Student: Which surface of the target, a tail protein from Deferrisoma camini, does this nanobody cover?

Tutor: A strand edge and the loops beside it. Each effect we discuss comes from a computed structure, without experimental confirmation.

Student: These are the sequences, each numbered sequentially rather than by an antibody scheme.

Target: MPDFKELGDITVQPGDLTVPYTFGLPACSSAIANDGSIPYGTTISSVVVTAEKADGTVATGLVASSSVASNVVTVNLTYPSTGDGTYHLEFVCTLNTGAKIEFDFNRVKVRDR

Starting binder: QVQLQESGGGLVQPGGSLRLSCAASGDVSSIKKYGWYRQSPGKQRELVATIYSNGMLTHVYSVKGRFTISRENAKNAWYLQMNSLKPEDTGVYYCHALSRSGVHSWGQGTQVTVSS

A model of the two together, with the target as the first chain:
Amino acid sequence: MPDFKELGDITVQPGDLTVPYTFGLPACSSAIANDGSIPYGTTISSVVVTAEKADGTVATGLVASSSVASNVVTVNLTYPSTGDGTYHLEFVCTLNTGAKIEFDFNRVKVRDR
Amino acid sequence: QVQLQESGGGLVQPGGSLRLSCAASGDVSSIKKYGWYRQSPGKQRELVATIYSNGMLTHVYSVKGRFTISRENAKNAWYLQMNSLKPEDTGVYYCHALSRSGVHSWGQGTQVTVSS
């Protein structure tokens, strides 16, 4: 099974301090399972996390920092200068083989309430 | 028990576009992962793009900006829009579904050939 939990919407409000969120990126459980997107036997060497608004415009300030351990990415989110709206997170993973895989999470809701 | 049928493959010149479709039937309400994989001659099948039921999307980075996976919310189909096709995209493309119970389903494959 992929490590994706059933994530609901993530909500970010004005005035919040930076808040960590964790994302379990799905790794294959065996060489033939195809139950994830990260190939069996590979590891994530690095992740770059970026954001954009759902309308495709540049997001500023939503992602304060990020880190990865194993297949779990921690993203520190804060209220973005680009204001309320729906935001998409992009996780560009570089694997130990040099290959790159992107994961996109499109359910970040930024709003005043 | 999900049955998958691909369509939309073909021969196309470099820079061209194709749209692959996967139609699913059977017990489709249990699918949690909707995907496209490809296999070039002499190589192993590789991930191209996936939609997870929780809204997470994935794709191999080499197709970023060129391929878009999408799913109709009415649910029995998903698509791979392939733009700016290159010869290295040549291969057999398979749609894939994974159920919540862990059952994998694969289509029969559709050939995509990119050559001048």
């Amino acid at each position: 099974m992929p490590d994706f939990k059933e994530l609901g919407d993530i909500t970010v409000q004005p005035g919040d301090l930076t808040v960590p969120y964790t994302f379990g990126l799905p790794a294959c459980s065996s060489a033939i399972a195809n139950d994830g997107s990260i190939p069996y036997g590979t590891t994530i060497s690095s992740v770059v996390v970026t954001a954009e608004k759902a309308d495709g415009t540049v997001a500023t300030g939503l992602v304060a920092s990020s880190s990865v351990a194993s297949n779990v990415v921690t993203v520190n989110l804060t209220y973005p200068s680009t204001g309320d709206g729906t935001y998409h997170l992009e996780f560009v993973c570089t694997l130990n083989t040099g290959a790159k895989i992107e994961f996109d999470f499109n359910r970040v809701k930024v709003r005043d309430r | 028990q999900v049955q998958l049928q691909e369509s939309g493959g073909g021969l196309v010149q470099p820079g061209g576009s194709l749209r692959l479709s996967c139609a699913a039937s059977g017990d489709v309400s249990s699918i949690k992962k909707y995907g496209w994989y490809r296999q070039s001659p002499g190589k192993q099948r590789e991930l191209v793009a996936t939609i997870y039921s929780n809204g997470m999307l994935t794709h191999v980075y080499s197709v970023k900006g060129r391929f878009t996976i999408s799913r109709e919310n009415a649910k029995n189909a998903w698509y791979l829009q392939m733009n700016s096709l290159k010869p290295e995209d040549t291969g057999v493309y398979y749609c894939h579904a994974l159920s919540r119970s862990g059952v994998h389903s694969w289509g029969q494959g559709t050939q995509v050939t990119v050559s001048s």

The first trial puts leucine in place of the binder's CDR2 Tyr52, which packs against target Pro2, Phe4 and Pro26 and hydrogen-bonds to Ser37. Is binding better, worse or the same?

Tutor: Predicted to be worse, with no reliable pose. Leucine probably misses both the broad ring and its hydrogen-bonding hydroxyl.

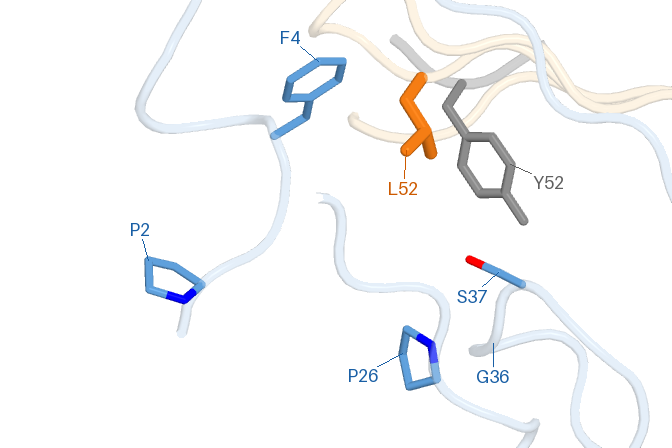
Leucine in place of Tyr52 near target Phe4, Pro26 and Ser37, with old side chain gray, new orange and target blue. Throughout, dashed lines are the polar contacts of just the one model drawn; the text goes by what most predictions agree on, which may be fewer bonds.

Student: Lys33, in CDR1, hydrogen-bonds to the target's backbone at Asn34 and Gly36. Does isoleucine in its place improve complementarity?

Tutor: No, modelled binding worsens and the pose is uncertain. A nonpolar side chain probably suits this polar spot poorly.

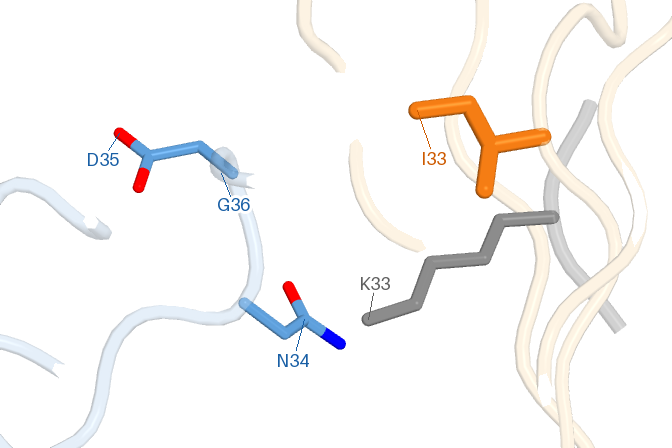
Isoleucine in place of Lys33, near target Asn34 to Gly36.

Student: Gly55 only grazes target Asp104, Asn106 and Arg107. Which way does binding move with lysine in its place?

Tutor: Downward, by prediction, with no dependable pose. Positive charge near Arg107 may be unwelcome.

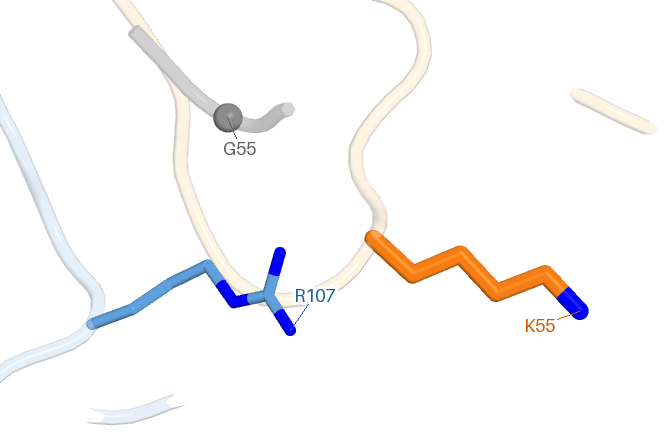
Lysine in place of Gly55, overlaid on the earlier pose near target Arg107.

Student: Are lysine in place of Leu57 and alanine in place of Thr58 worth keeping? Leu57 packs and pairs backbones with target Asp104; Thr58 hydrogen-bonds to Ser37 and touches Phe103.

Tutor: Yes, predicted binding improves greatly, making this the current lead. Lys57 keeps the backbone bond, and Ala58 touches only Phe103. Lysine may suit the acidic strand, but no salt bridge appears, and neither change can be credited alone.

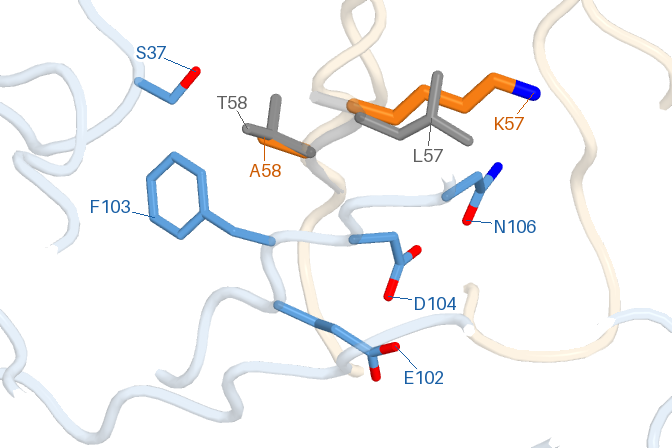
Lysine in place of Leu57 and alanine in place of Thr58, near target Ser37, Phe103 and Asp104.

Student: Gly102, in the binder's CDR3, has no steady contact. Does aspartate in its place strengthen or weaken the association?

Tutor: Neither appreciably, in the prediction. Aspartate also finds no partner, though Lys33 loses its bond to target Gly36. Glycine stays.

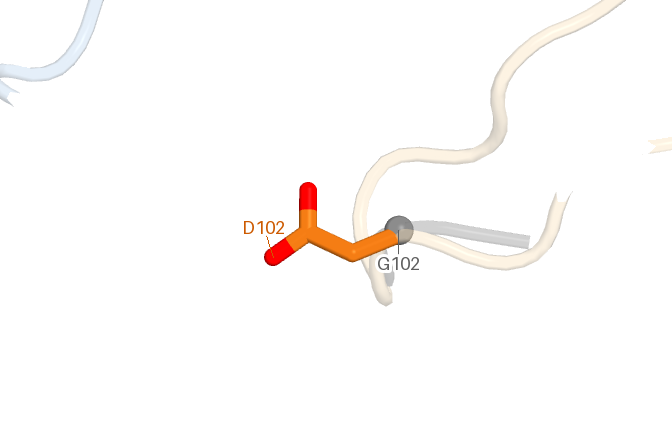
Aspartate in place of Gly102, with no target residue nearby.

Student: How does serine in place of Tyr52, which touches target Pro26 and bonds to Ser37, shift affinity?

Tutor: It likely drops sharply, and no convincing pose emerges. Serine's hydroxyl presumably cannot reach as far.

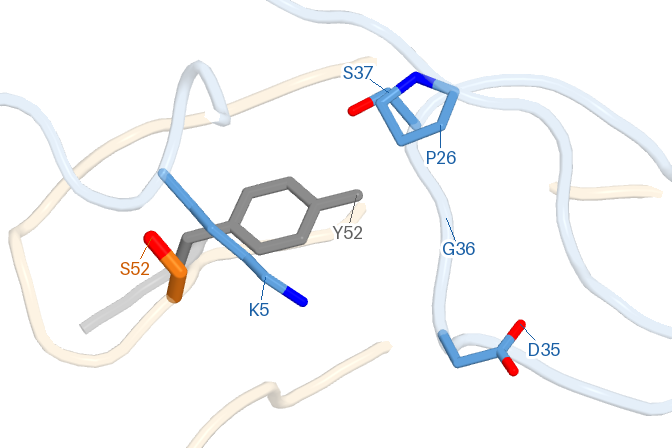
Serine in place of Tyr52, near target Pro26 and Ser37.

Student: Met56 lies against target Phe4, Leu25, Pro26 and Phe103. Is phenylalanine in its place better or worse?

Tutor: About the same, as modelled. The ring meets Leu7, Phe23, Leu25, Phe103 and Phe105, apparently trading one hydrophobic fit for another. Methionine stays.

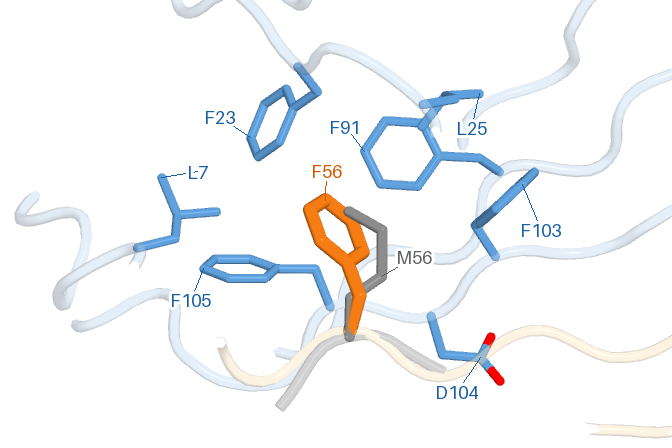
Phenylalanine in place of Met56, among target Leu7, Phe23, Leu25 and Phe103.

Student: Does leucine in place of Gly55, now just brushing target Asp104, improve the fit?

Tutor: No, predicted binding is essentially unchanged, so glycine stays. Leucine hardly reaches Asn106. Its tolerance suggests lysine's trouble was more than size.

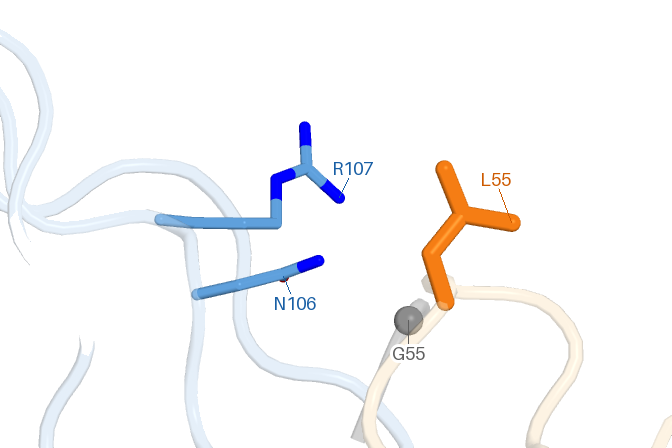
Leucine in place of Gly55, near target Asn106 and Arg107.

Student: Which direction with tyrosine in place of Met56 and tryptophan in place of His59? Met56 has its hydrophobic contacts; His59 packs and pairs backbones with target Glu102.

Tutor: Steeply downward in the prediction, without a trustworthy pose. A buried hydroxyl or a bulky indole could be responsible.

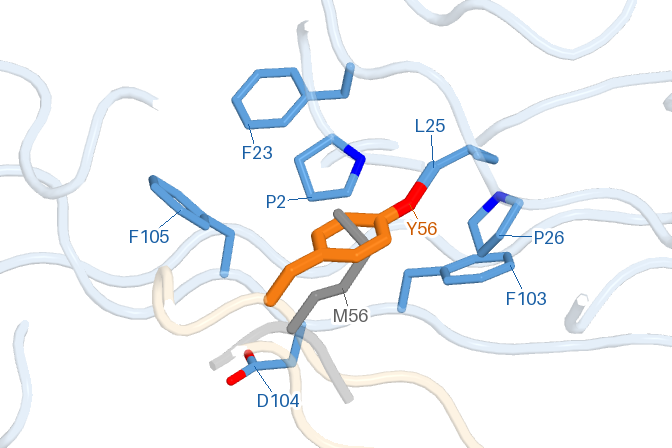
Tyrosine in place of Met56, near target Phe23, Leu25 and Phe103.

Student: Are histidine in place of Lys57, backbone-bonded to target Asp104, and arginine in place of Leu98, which touches target Asp35, worth adopting?

Tutor: No, expected binding declines greatly. With no reliable pose, contacts cannot say which is responsible.

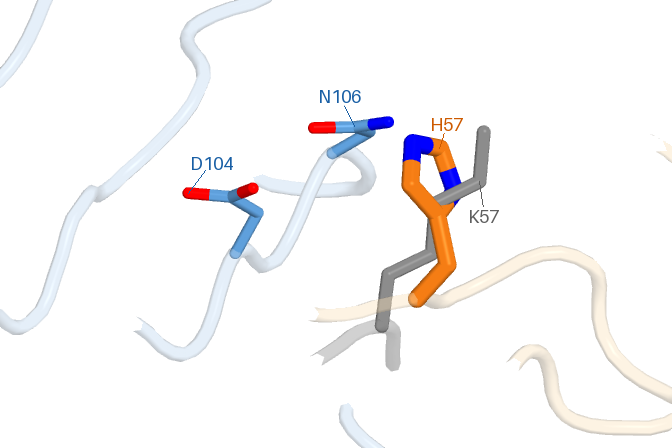
Histidine in place of Lys57, overlaid on the earlier pose near target Asp104 and Asn106.

Student: Does glutamate in place of Tyr52, still against target Pro26 and Ser37, strengthen or weaken the association?

Tutor: It is predicted to weaken it. Glutamate holds no steady contact, probably because it cannot replace the ring's packing.

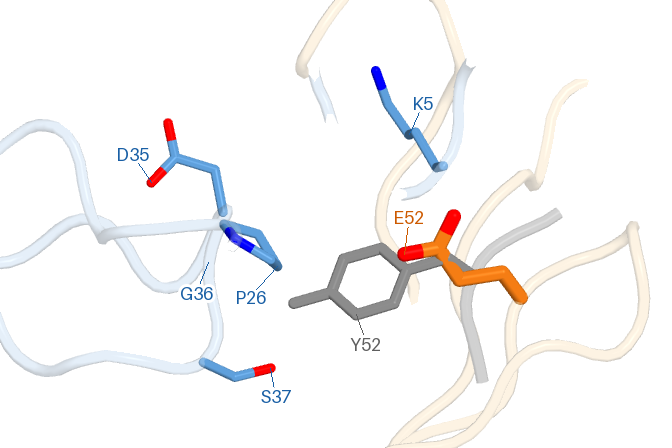
Glutamate in place of Tyr52, near target Pro26 and Ser37.

Student: The binder's Ser53 makes no lasting contact. Where does glycine in its place send affinity?

Tutor: Likely upward, and this becomes the current lead. Glycine has no steady contact either, but Tyr52 gains target Lys5, and Asn54 bonds to the backbone of Phe4 and Lys5. Flexibility may let CDR2 settle, though leucine at 55 gave those same contacts without benefit.

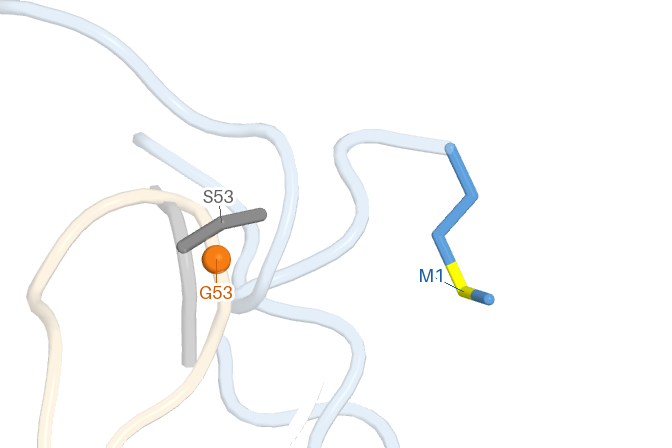
Glycine in place of Ser53, near target Met1.

Student: Is binding better or worse with tryptophan in place of Asn54 and asparagine in place of Leu98? Asn54 bonds to the target's backbone at Phe4, Lys5 and Leu7; Leu98 touches Asp35.

Tutor: Predicted about the same, so neither is kept. Trp54 packs against Glu6 and Leu7, perhaps offsetting the lost bonds, while Asn98 skims Asp35.

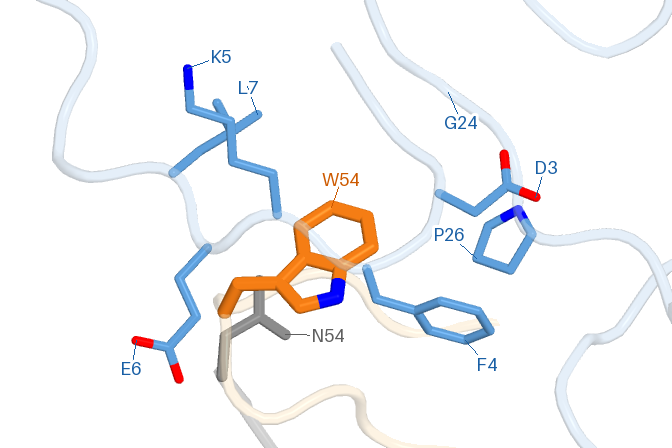
Tryptophan in place of Asn54, near target Phe4 to Leu7.

Student: Do tryptophan in place of Tyr52 and arginine in place of His59 improve complementarity? Tyr52 contacts target Phe4, Lys5, Pro26 and Ser37; His59 pairs with Glu102.

Tutor: No, modelled binding worsens greatly. Arg59 adds salt bridges to Glu102 and Asp104, but Trp52, against Phe4, Pro26 and Gly36, loses the Ser37 bonds. That loss may dominate, though the pair obscures the cause.

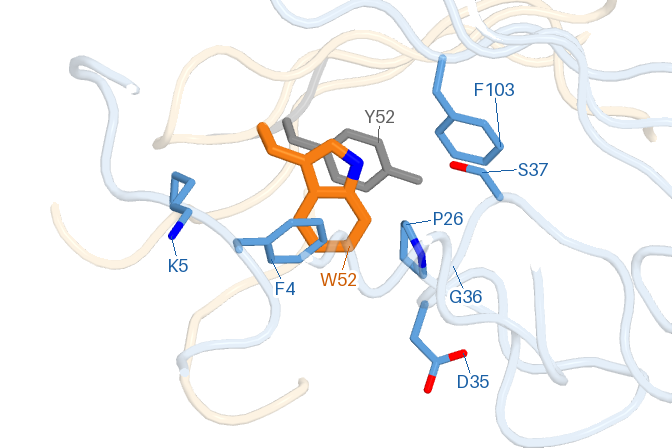
Tryptophan in place of Tyr52, near target Phe4, Pro26 and Ser37.

Student: Lys33 now bonds to target Asn34 and touches Asp35. Which way does glutamate in its place move binding?

Tutor: Upward, by prediction, giving a new current lead. Glu33 forms a salt bridge with target Lys5, probably a better charge match, and Tyr52 gains Phe103.

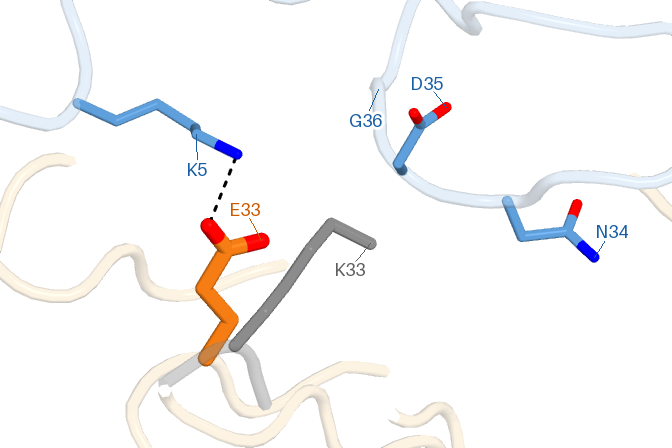
Glutamate in place of Lys33, near target Lys5 and Asn34.

Student: Met56 now touches target Phe4, Phe105, Asn106 and Arg107. Is phenylalanine in its place worth keeping here?

Tutor: No, predicted binding falls greatly, although the ring keeps those partners and adds Leu7. The contacts don't explain it, but a change tolerated in one setting can be costly in another.

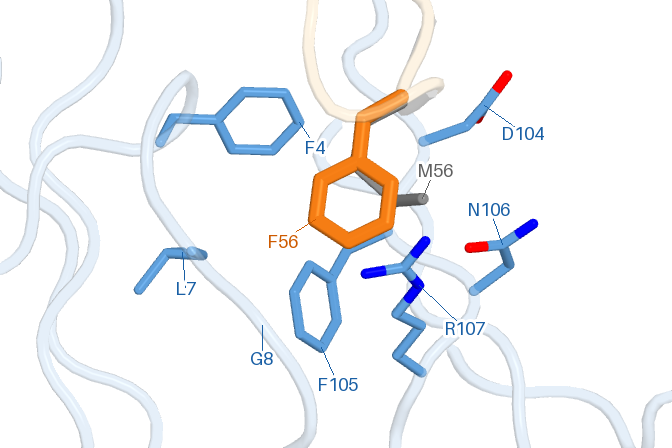
Phenylalanine in place of Met56, near target Phe4, Leu7 and Phe105.

Student: Do lysine in place of Gly53 and leucine in place of His104 strengthen or weaken the association? Gly53 grazes target Lys5; His104 packs and hydrogen-bonds with Asn34.

Tutor: They weaken it, as modelled. Lys53 finds no partner, and Leu104 keeps only the packing. Lost flexibility or the lost bond could matter.

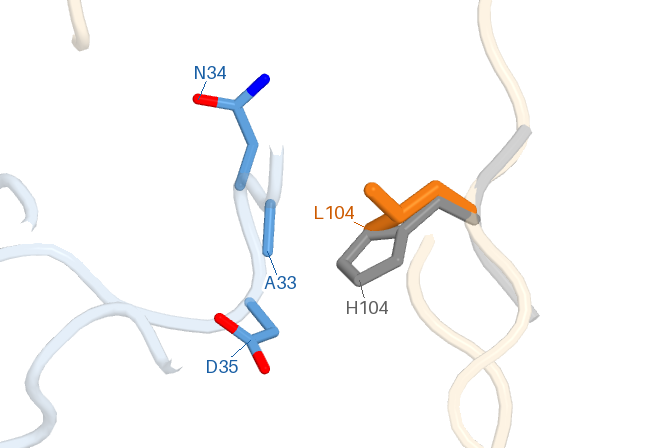
Leucine in place of His104, near target Ala33 to Asp35.

Student: How does affinity shift with arginine in place of Glu33, salt-bridged to target Lys5, and histidine in place of Gly53, which grazes that lysine?

Tutor: It likely drops sharply. Arg33 bonds to the backbone of Asn34 and Asp35, while His53 scarcely meets Lys5. Losing the salt bridge plausibly contributes, as may restricting the loop.

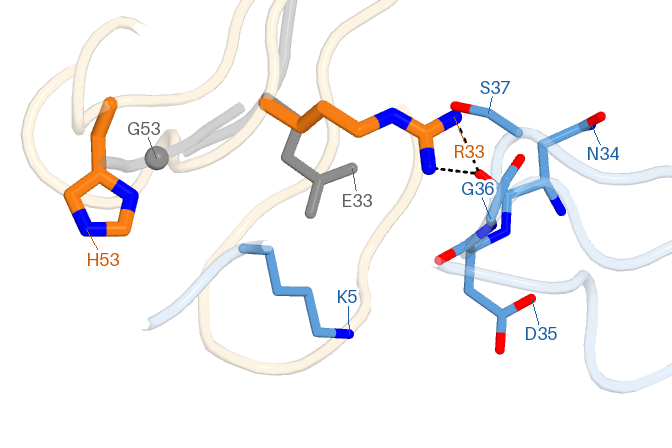
Arginine in place of Glu33 and histidine in place of Gly53, near target Lys5, Asn34 and Asp35.

Student: Is binding better or worse with phenylalanine in place of Tyr52, bonded to target Ser37, and glutamine in place of Asn54, bonded to the target's backbone at Phe4, Lys5 and Leu7?

Tutor: Far worse, by prediction. Phe52 keeps most packing but loses Ser37, and Gln54 bonds to Arg107 instead. Either loss could be responsible.

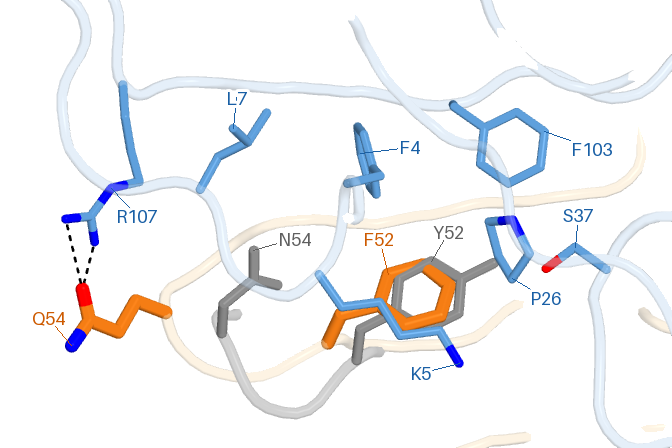
Phenylalanine in place of Tyr52 and glutamine in place of Asn54, near target Lys5, Ser37 and Arg107.

Student: Which design is best overall?

Tutor: The one carrying Glu33, Gly53, Lys57 and Ala58, predicted to bind far better than the start, with a confidently modelled interface.

Its sequence: QVQLQESGGGLVQPGGSLRLSCAASGDVSSIKEYGWYRQSPGKQRELVATIYGNGMKAHVYSVKGRFTISRENAKNAWYLQMNSLKPEDTGVYYCHALSRSGVHSWGQGTQVTVSS

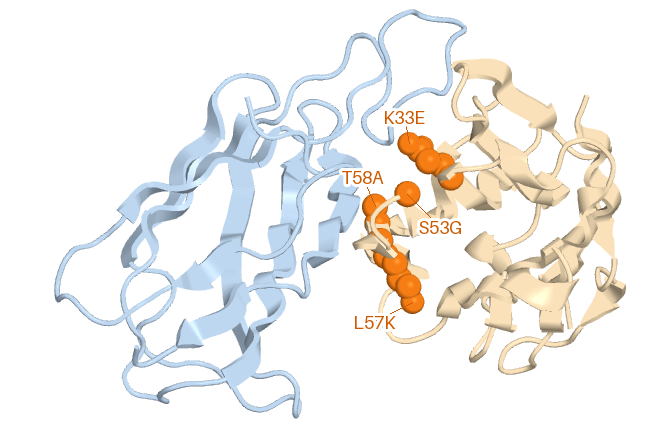
The final complex, target pale blue and binder pale orange, with changed side chains as orange spheres.

Student: So what does this target want from a binder?

Tutor: The predictions favor backbone pairing of binder Lys57, His59 and Tyr61 with target Asp104, Glu102 and Lys100, alongside Ala58 against Phe103. The binder's Lys64, never varied, bridges to Glu90 and Glu102.

At binder position 52 they favor tyrosine, its ring against Phe4 and Pro26 and its hydroxyl toward Ser37; every design replacing it fared worse. They also favor an acid at 33 facing Lys5, glycine at 53 and flexible, hydrophobic methionine at 56. Asn54 and His104 supply hydrogen bonds to the target's backbone, though neither was changed alone.

They disfavor isoleucine at 33, lysine at 55 and, in the final setting, phenylalanine at 56. Extra contacts alone do not promise better predicted binding.